The surface that this binder covered on UDP-N-acetylglucosamine kinase from Cyanophyceae was a stretch of exposed β-strand with helices and loops around it, mixing hydrophobic side chains with polar and charged ones. The binder was a 74-residue minibinder with two helices. Nothing was assayed; all structures and effects on binding were model predictions.

Target sequence: MTTIAITGLPGSGKTHLATALSLALQARGDASLLLHTDLLKVTLRQFDLPLTGPTYRGDIAAKLAAVRPYLEAQVAKAQRDRYYLVIEGTLALGFQPASGGSVCLELPAAERQRRIASKPIAARASLATSDLTAYAQLLRQQTPVAALRLDAMQPVAAQVQAILSAIAPA

Starting binder: SESQKNALNNLKDFFQPLLKFLFKHYEKLKEELKKNPGDKKIKKKIKMIKKSLKKVSKVYKKQIKQLEKAIKKQ

Predicted starting complex, target first:
Amino acid sequence: MTTIAITGLPGSGKTHLATALSLALQARGDASLLLHTDLLKVTLRQFDLPLTGPTYRGDIAAKLAAVRPYLEAQVAKAQRDRYYLVIEGTLALGFQPASGGSVCLELPAAERQRRIASKPIAARASLATSDLTAYAQLLRQQTPVAALRLDAMQPVAAQVQAILSAIAPA
Amino acid sequence: SESQKNALNNLKDFFQPLLKFLFKHYEKLKEELKKNPGDKKIKKKIKMIKKSLKKVSKVYKKQIKQLEKAIKKQ
């Protein structure tokens, strides 16, 4: 079964796209599960793993290394149990699923800033741009070459259809 | 379908231990606050874990409904 990993800068609309994709798969009768990597950090902390704060703050490489084996296990479960798996979040950075594809959601900086300014003050603080430079550079460097790059300015339905077309059998 | 039931079971296996952990920690913090009613550190921790519980519960409820609806149609 196909796994779709969705990445992009914080505030690019990854969660909205992943949710819409999961709903579209279910609407056509395909079993699907949506995994948010932010919730994975909470789960892994219950096992005393050092996953604190936003992905782009602190040691990004250590956070990615702590999460990667769990993402691979979830992909293996989805393949064995025969459902689509949609993984979204900043901790999916550089992840190419063994049976599936990677999506990078791209948003112009000005529009990203506008969307952040519309969020509650607490959420805006966690999205401050100065802390994101290292993550943005890693996103450019580590996004798989084969990744489907999508324009976040497009309607989300068009983004979903682009993904569905890319994973359709020939 | 079997695939929809498998997805539902794997969703539960992910979320149930997480919700149990968060709720247990929340209740522990409430007991500590009773012993120290003015402790601002405990109040902040309670506020943070309530936000986590709300976020995790919302995501879990949405996906559960989605999968249960799909199972009923089959």

Every substitution below was made in the binder, and its contact partners belong to the target. Each round was compared with the parent sequence, meaning the best design up to that point.

Round 1 tried L22M+Q66K. The binder's Leu22, in the first helix, had rested against target Val42, and Gln66, in the second, against Leu23. Predicted affinity fell. Lys66 hydrogen-bonded to Ser22 and lay against Gln26, but Met22 only grazed Gln46, and binder Phe14 lost Leu35. The new polar contact may not have made up for looser hydrophobic packing.

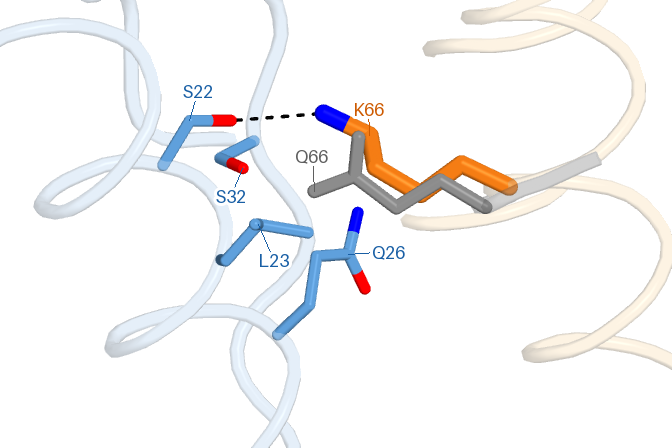
Q66K near target Ser22, Leu23, Gln26 and Ser32, with the old side chain gray, the new one orange and the target's residues blue. Only one of the repeated predictions is pictured each time, with dashes for its possible hydrogen bonds; the text goes by what most predictions agree on, which may be fewer bonds.

Round 2 combined N6H+L22M+Q63E+Q66E. Besides the contacts of Leu22 and Gln66, this involved the hydrogen bonds from binder Asn6 and Gln63 to the backbone of target Asp81 and Leu34, respectively. Predicted affinity dropped steeply, and the binder could not be placed reliably. Disturbing backbone hydrogen bonds on both helices was a possible cause, though no substitution could be singled out.

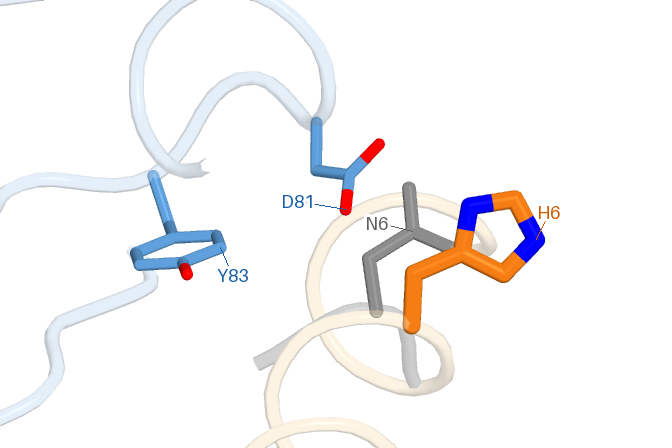
N6H beside target Asp81 and Tyr83, with the variant laid onto the earlier design's pose.

Round 3 was K55V+Q74L. Binder Lys55 had formed a salt bridge with target Asp38 and leaned on Leu39, while the binder's C-terminal Gln74 had no stable partner. The pair was expected to reduce affinity greatly, and no dependable binding mode emerged. Valine cannot pair with a carboxylate and favors helices less than lysine, either of which might have mattered.

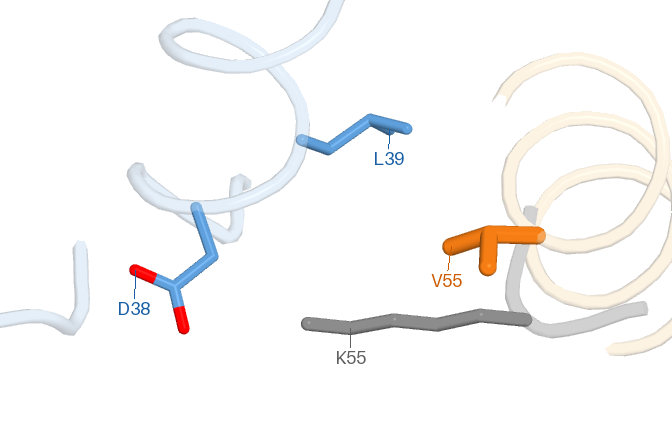
K55V with target Asp38 and Leu39.

Round 4 introduced N10Y+L18K+F21L+Q74M. Binder Asn10 had hydrogen-bonded to target Asp81 and Tyr83, Leu18 had covered Val42 and Thr43, Phe21 had touched Gln46, and the terminal residue had been free. Predicted affinity fell sharply. Tyr10 swapped its polar partners for target Leu33, Gln74 and Lys77, Lys18 kept only Thr43, Leu21 moved to Phe47, and Met74 stayed unengaged. Bulk at position 10 and a charge in the hydrophobic row at 18 were both plausible costs.

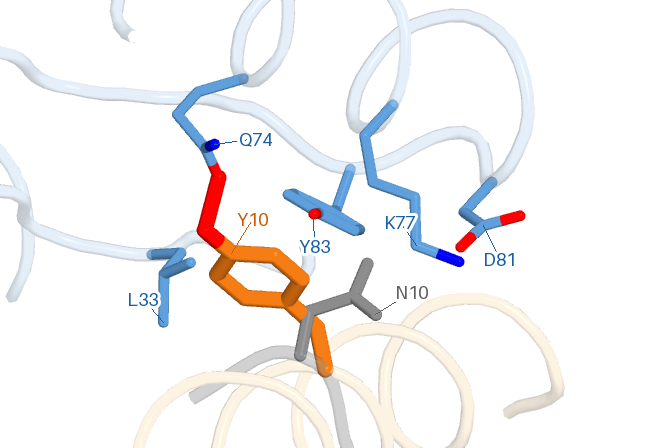
N10Y among target Leu33, Gln74, Lys77, Asp81 and Tyr83.

Round 5 tested Q4F+N6G+L11I+F15L, all in the first helix. Binder Gln4 had hydrogen-bonded to target Gln26, Asn6 had held Asp81, Leu11 had sat on Leu33, and Phe15 on Leu39. The set was expected to reduce affinity. Phe4 spread over Gly29, Asp30 and Ala31, and Ile11 kept Leu33, but Gly6 lost the hydrogen bond and Leu15 no longer reached the target consistently. Those losses, along with glycine's tendency to loosen a helix, could have accounted for the decline.

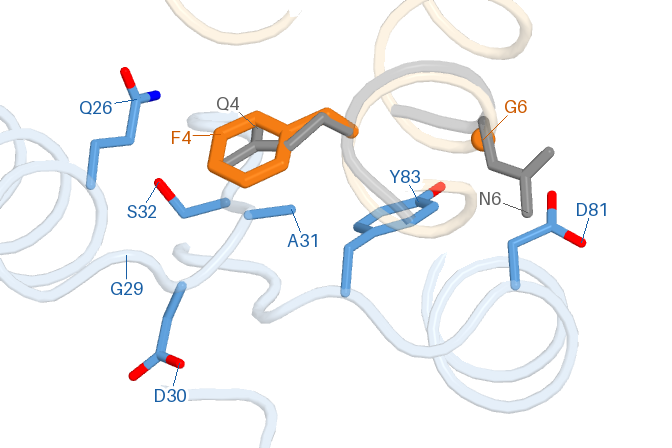
Q4F and N6G with target Gln26, Gly29 through Ser32, Asp81 and Tyr83.

Round 6 brought Q4H+N10D+F21L+H25R. Binder Gln4 had contacted target Gln26 and Ala31, Asn10 had bonded to Asp81 and Tyr83, Phe21 had met Gln46, and His25 had lacked a steady partner. Predicted affinity rose, and this became the parent sequence. His4 kept Ala31, Leu21 and Arg25 both lay against Gln46, and binder Ala7 gained Leu33. Asp10 retained the Tyr83 hydrogen bond and approached Lys77, whose positive charge may have offset repulsion from nearby Asp81. The longer reach of Arg25 might also have helped, but the contributions were not separated.

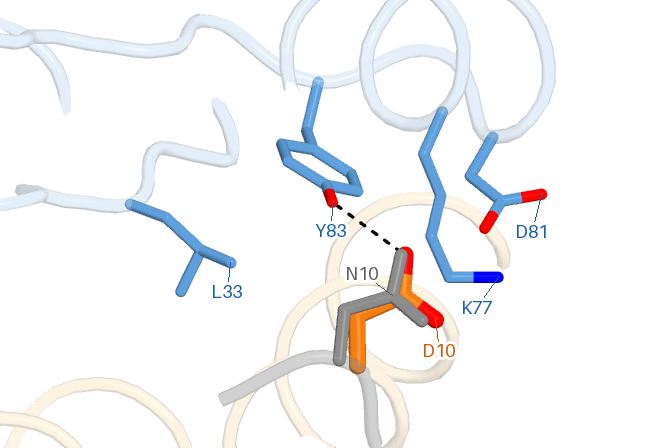
N10D with target Leu33, Lys77, Asp81 and Tyr83.

In round 7, the substitutions were S3A+A7Q+L11N+Q66T. Binder Ser3 had hydrogen-bonded to the backbone of target Arg82, Ala7 had nestled against Leu33 and Tyr83, Leu11 had shared Leu33, and Gln66 had only brushed Leu23 and Gln26. A large fall in predicted affinity followed, with no trustworthy placement. Putting polar amides over Leu33 while removing the serine hydroxyl probably undermined this end of the interface.

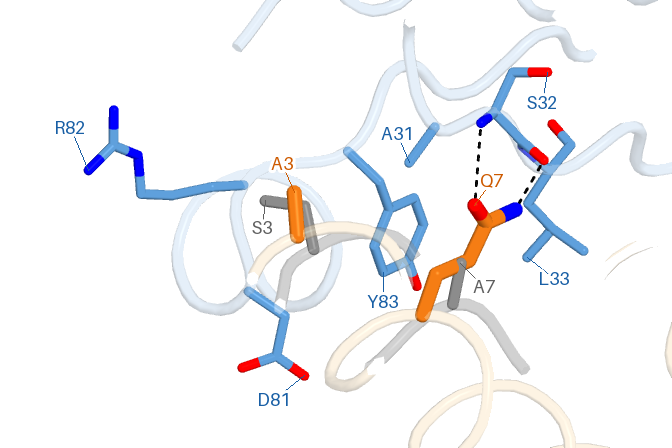
A7Q and S3A near target Ala31, Ser32, Leu33, Asp81, Arg82 and Tyr83.

Round 8 tried H4Y+A7L+Q66N+L67Y. Binder His4 had touched target Ala31 and Ala7 had met Leu33 and Tyr83, while Gln66 had skimmed Leu23 and Gln26, and Leu67 had skimmed Ser32 and Leu33. Predicted affinity fell substantially. Yet Leu7 added Ala31 and Ser32, and Tyr67 packed along the strand and hydrogen-bonded to the Ser32 backbone. Tyr4 and Asn66 changed little, and binder Val59 lost His36. The added contacts did not explain the result, although larger side chains may have pushed the helices out of their close fit.

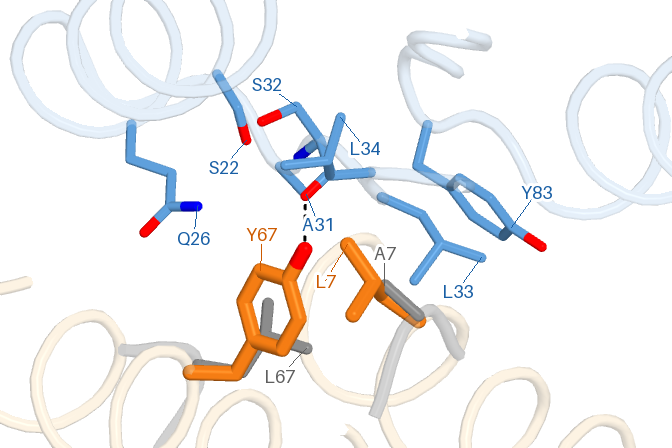
A7L and L67Y with target Ser22, Gln26, Ala31 through Leu34, and Tyr83.

Round 9 paired F15W+K62R. Binder Phe15 had rested on target Leu39, and Lys62 had been marginally in touch with Thr19. The pair was expected to enhance affinity and was carried forward. Trp15 spanned Leu39 and Thr43, binder Leu22 gained Thr43 and Phe47, and binder Ile49 reached Gln46. Since Arg62 made no lasting contact, the broader indole ring was the likelier contributor. The gain came despite the loss of the Lys55 salt bridge to Asp38, so that pairing appeared dispensable here.

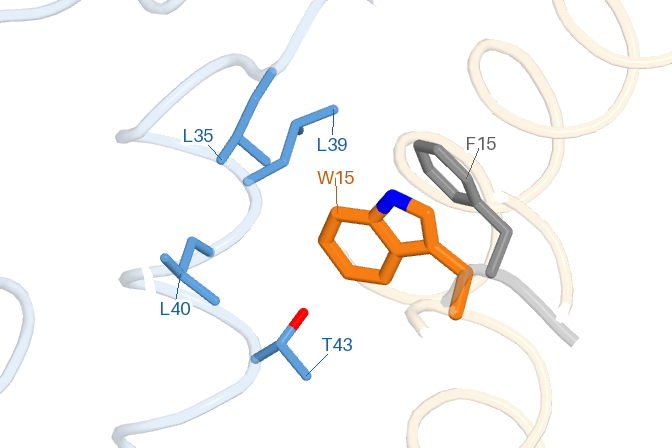
F15W with target Leu35, Leu39, Leu40 and Thr43.

Round 10 made H4W+A7Y+S52I+Q63I. Binder His4 had lain on target Ala31, Ala7 on Leu33 and Tyr83, and Ser52 at the fringe of Val42, while Gln63 had bonded to the Leu34 backbone. Predicted affinity plunged, and the model found no convincing arrangement. Tyrosine may have been too large for position 7, and isoleucine could not have supplied the side-chain hydrogen bond at 63.

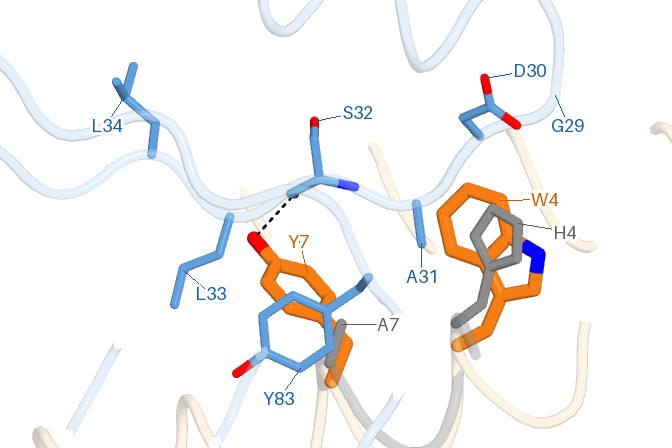
A7Y and H4W beside target Gly29 through Leu34, and Tyr83.

Round 11 examined V59Q+Q66K on the second helix, where binder Val59 had contacted target Leu39 and Gln66 had contacted Gln26. Predicted affinity was essentially unchanged, so the parent sequence stayed. Gln59 hydrogen-bonded to His36, and Lys66 to Ser22 and Ser32, but the binder's Phe14 lost Leu35 and its Leu22 lost Phe47. Exposed hydrogen bonds compete with water, and these may merely have balanced the lost packing.

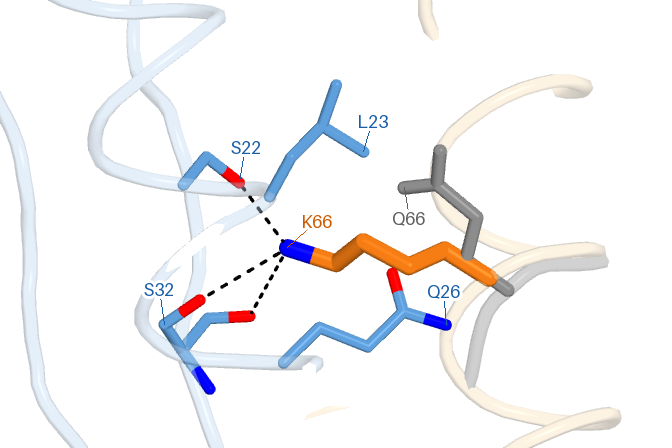
Q66K with target Ser22, Leu23, Gln26 and Ser32.

Round 12 was H4M+F14L. Binder His4 had touched target Ala31, and Phe14 had reached Leu35, Leu40 and Gln74. Predicted affinity held about level, and neither substitution was kept. Met4 added Gly29, while Leu14 retained only target Gln74. Binder Trp15 picked up Leu40 and the Lys55 salt bridge returned, which perhaps compensated for the missing ring.

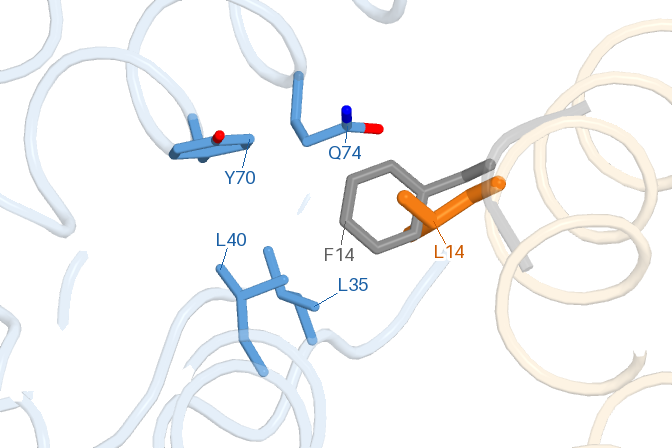
F14L with target Leu35, Leu40, Tyr70 and Gln74.

Round 13 combined L11Y+I49V+V59A+I71V. Binder Leu11 had sat on target Leu33, Ile49 on Gln46 and Val59 on Leu39, while Ile71 had no regular partner. Predicted affinity rose, making this the new parent sequence. The replaced positions kept the same partners, so their contacts alone did not explain the gain. Elsewhere, binder His4 gained Asp30 and a hydrogen bond to the Gly29 backbone, and Asn6 met Tyr83. Trimming the second helix while enlarging position 11 may have let the binder settle more snugly.

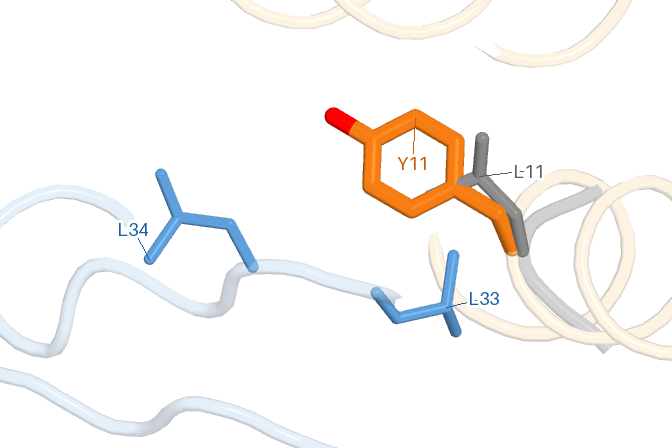
L11Y next to target Leu33 and Leu34.

Round 14 tested F14W+W15Y+Y26L+V49A. Binder Phe14 had contacted target Leu35, Leu40, Tyr70 and Gln74, Trp15 had covered Leu39 and Leu40, Val49 had met Gln46, and Tyr26 had made no steady contact. The combination was expected to reduce affinity severely. Trp14 kept only Tyr70 and Gln74, Tyr15 scarcely reached Leu35, Ala49 drew back from Gln46, and binder Leu22 lost Thr43 and Phe47. Uncovering the target's leucine patch was the most likely cause.

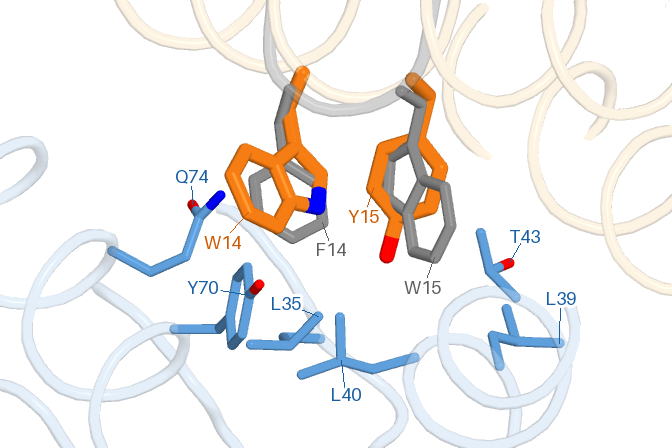
F14W and W15Y with target Leu35, Leu39, Leu40, Thr43, Tyr70 and Gln74.

Round 15 introduced S3Y+N6K+F14L+Q74S. Binder Ser3 and Asn6 had bonded to the backbone of target Arg82 and Asp81, Phe14 had occupied its site by Leu35 and Leu40, and binder Gln74 had grazed Gly29. There was no real shift in predicted affinity, and the parent sequence was retained. Tyr3 and Lys6 still touched Arg82 and Asp81 without those bonds, Leu14 again kept only target Gln74, and Ser74 was free. A new salt bridge from binder Asp10 to target Arg80 may have offset the losses.

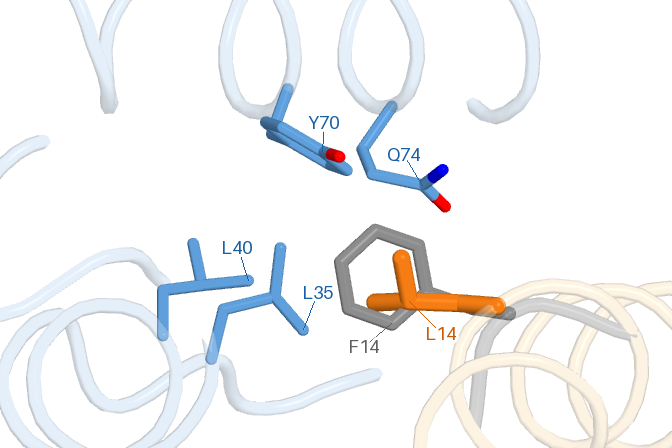
F14L among target Leu35, Leu40, Tyr70 and Gln74.

Round 16 tried S3Q+A7D+S52I+Q74E. Binder Ser3 had held the Arg82 backbone, Ala7 had fitted against Leu33 and Tyr83, and the terminal Gln74 had brushed Gly29. Ser52 had by then formed hydrogen bonds to target Gln46 and the Val42 backbone. Predicted affinity fell heavily, leaving the binding mode uncertain. A carboxylate against Leu33 would be costly to bury, and isoleucine at 52 lacked the serine's hydroxyl, so either could have contributed.

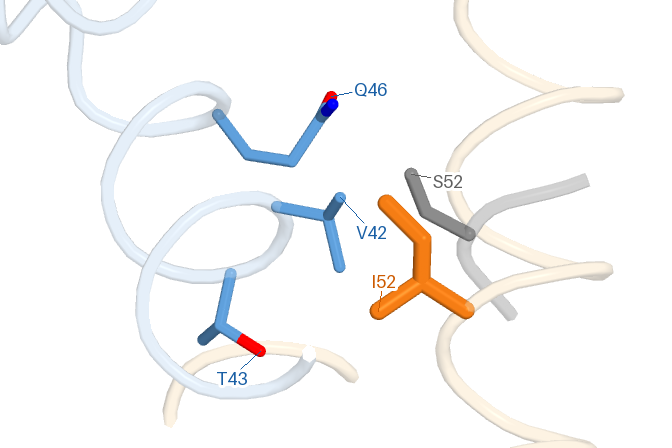
S52I near target Val42, Thr43 and Gln46.

Round 17 paired D10W+L22Y. Binder Asp10 had touched target Lys77 and hydrogen-bonded to Tyr83, while Leu22 had packed against Thr43, Gln46 and Phe47. The result was a steep fall in predicted affinity. Trp10 left Tyr83 for target Leu33, Gln74 and Lys77, much as tyrosine had in round 4. Tyr22 kept its neighbors and hydrogen-bonded to Thr43, but binder Ser52 lost its bond to Val42. The recurring pattern suggested that a large ring suited position 10 poorly, though Tyr22 could have shared the cost.

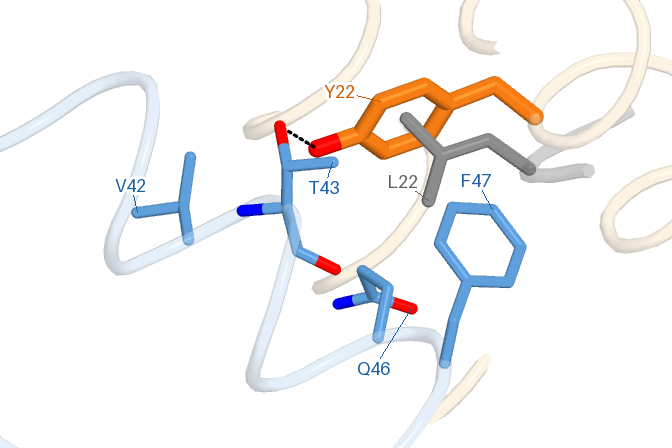
L22Y with target Val42, Thr43, Gln46 and Phe47.

The best design overall came from round 13. It carried Q4H+N10D+L11Y+F15W+F21L+H25R+I49V+V59A+K62R+I71V, with a confidently modelled interface and a far higher predicted affinity than the starting binder.

Final sequence: SESHKNALNDYKDFWQPLLKLLFKRYEKLKEELKKNPGDKKIKKKIKMVKKSLKKVSKAYKRQIKQLEKAVKKQ

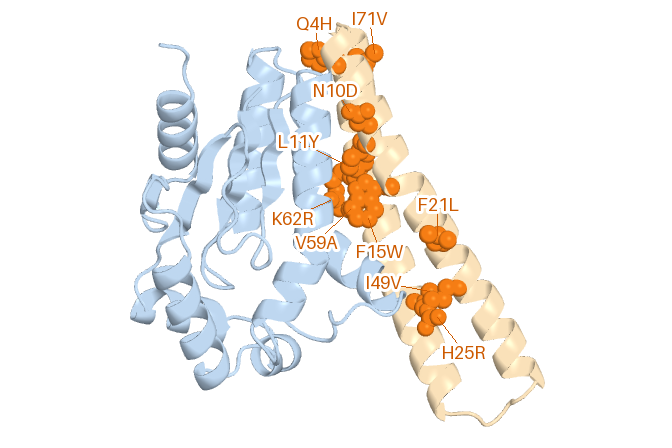
The whole final complex, with the target pale blue, the binder pale orange and side chains that differ from the start shown as orange spheres.

Taken together, the predictions favored hydrophobic cover for the target's Leu33, Leu35, Leu39 and Leu40, supplied chiefly by binder Tyr11, Phe14 and Trp15, with leucine tolerated at 14. Further along, binder leucines at 18, 21 and 22, together with Arg25, covered the region of target Thr43, Gln46 and Phe47. Near target Tyr83 they favored small side chains: alanine at binder position 7 and a compact hydrogen-bonding residue such as aspartate at 10. On the second helix, the preferred designs kept Ser52 and Gln63, which bonded to the target backbone, and Lys55 opposite Asp38, although that salt bridge came and went. Binder positions 3, 4 and 6 were more forgiving.

The predictions disfavored anything larger than alanine at binder position 7, aromatic rings at 10, a charge at 18, and replacements at 22, 52, 55 or 63. Because substitutions always came in groups, each of these preferences remained an inference. Extra contacts alone did not raise predicted affinity, and the favored designs combined a close fit with a well-covered leucine patch.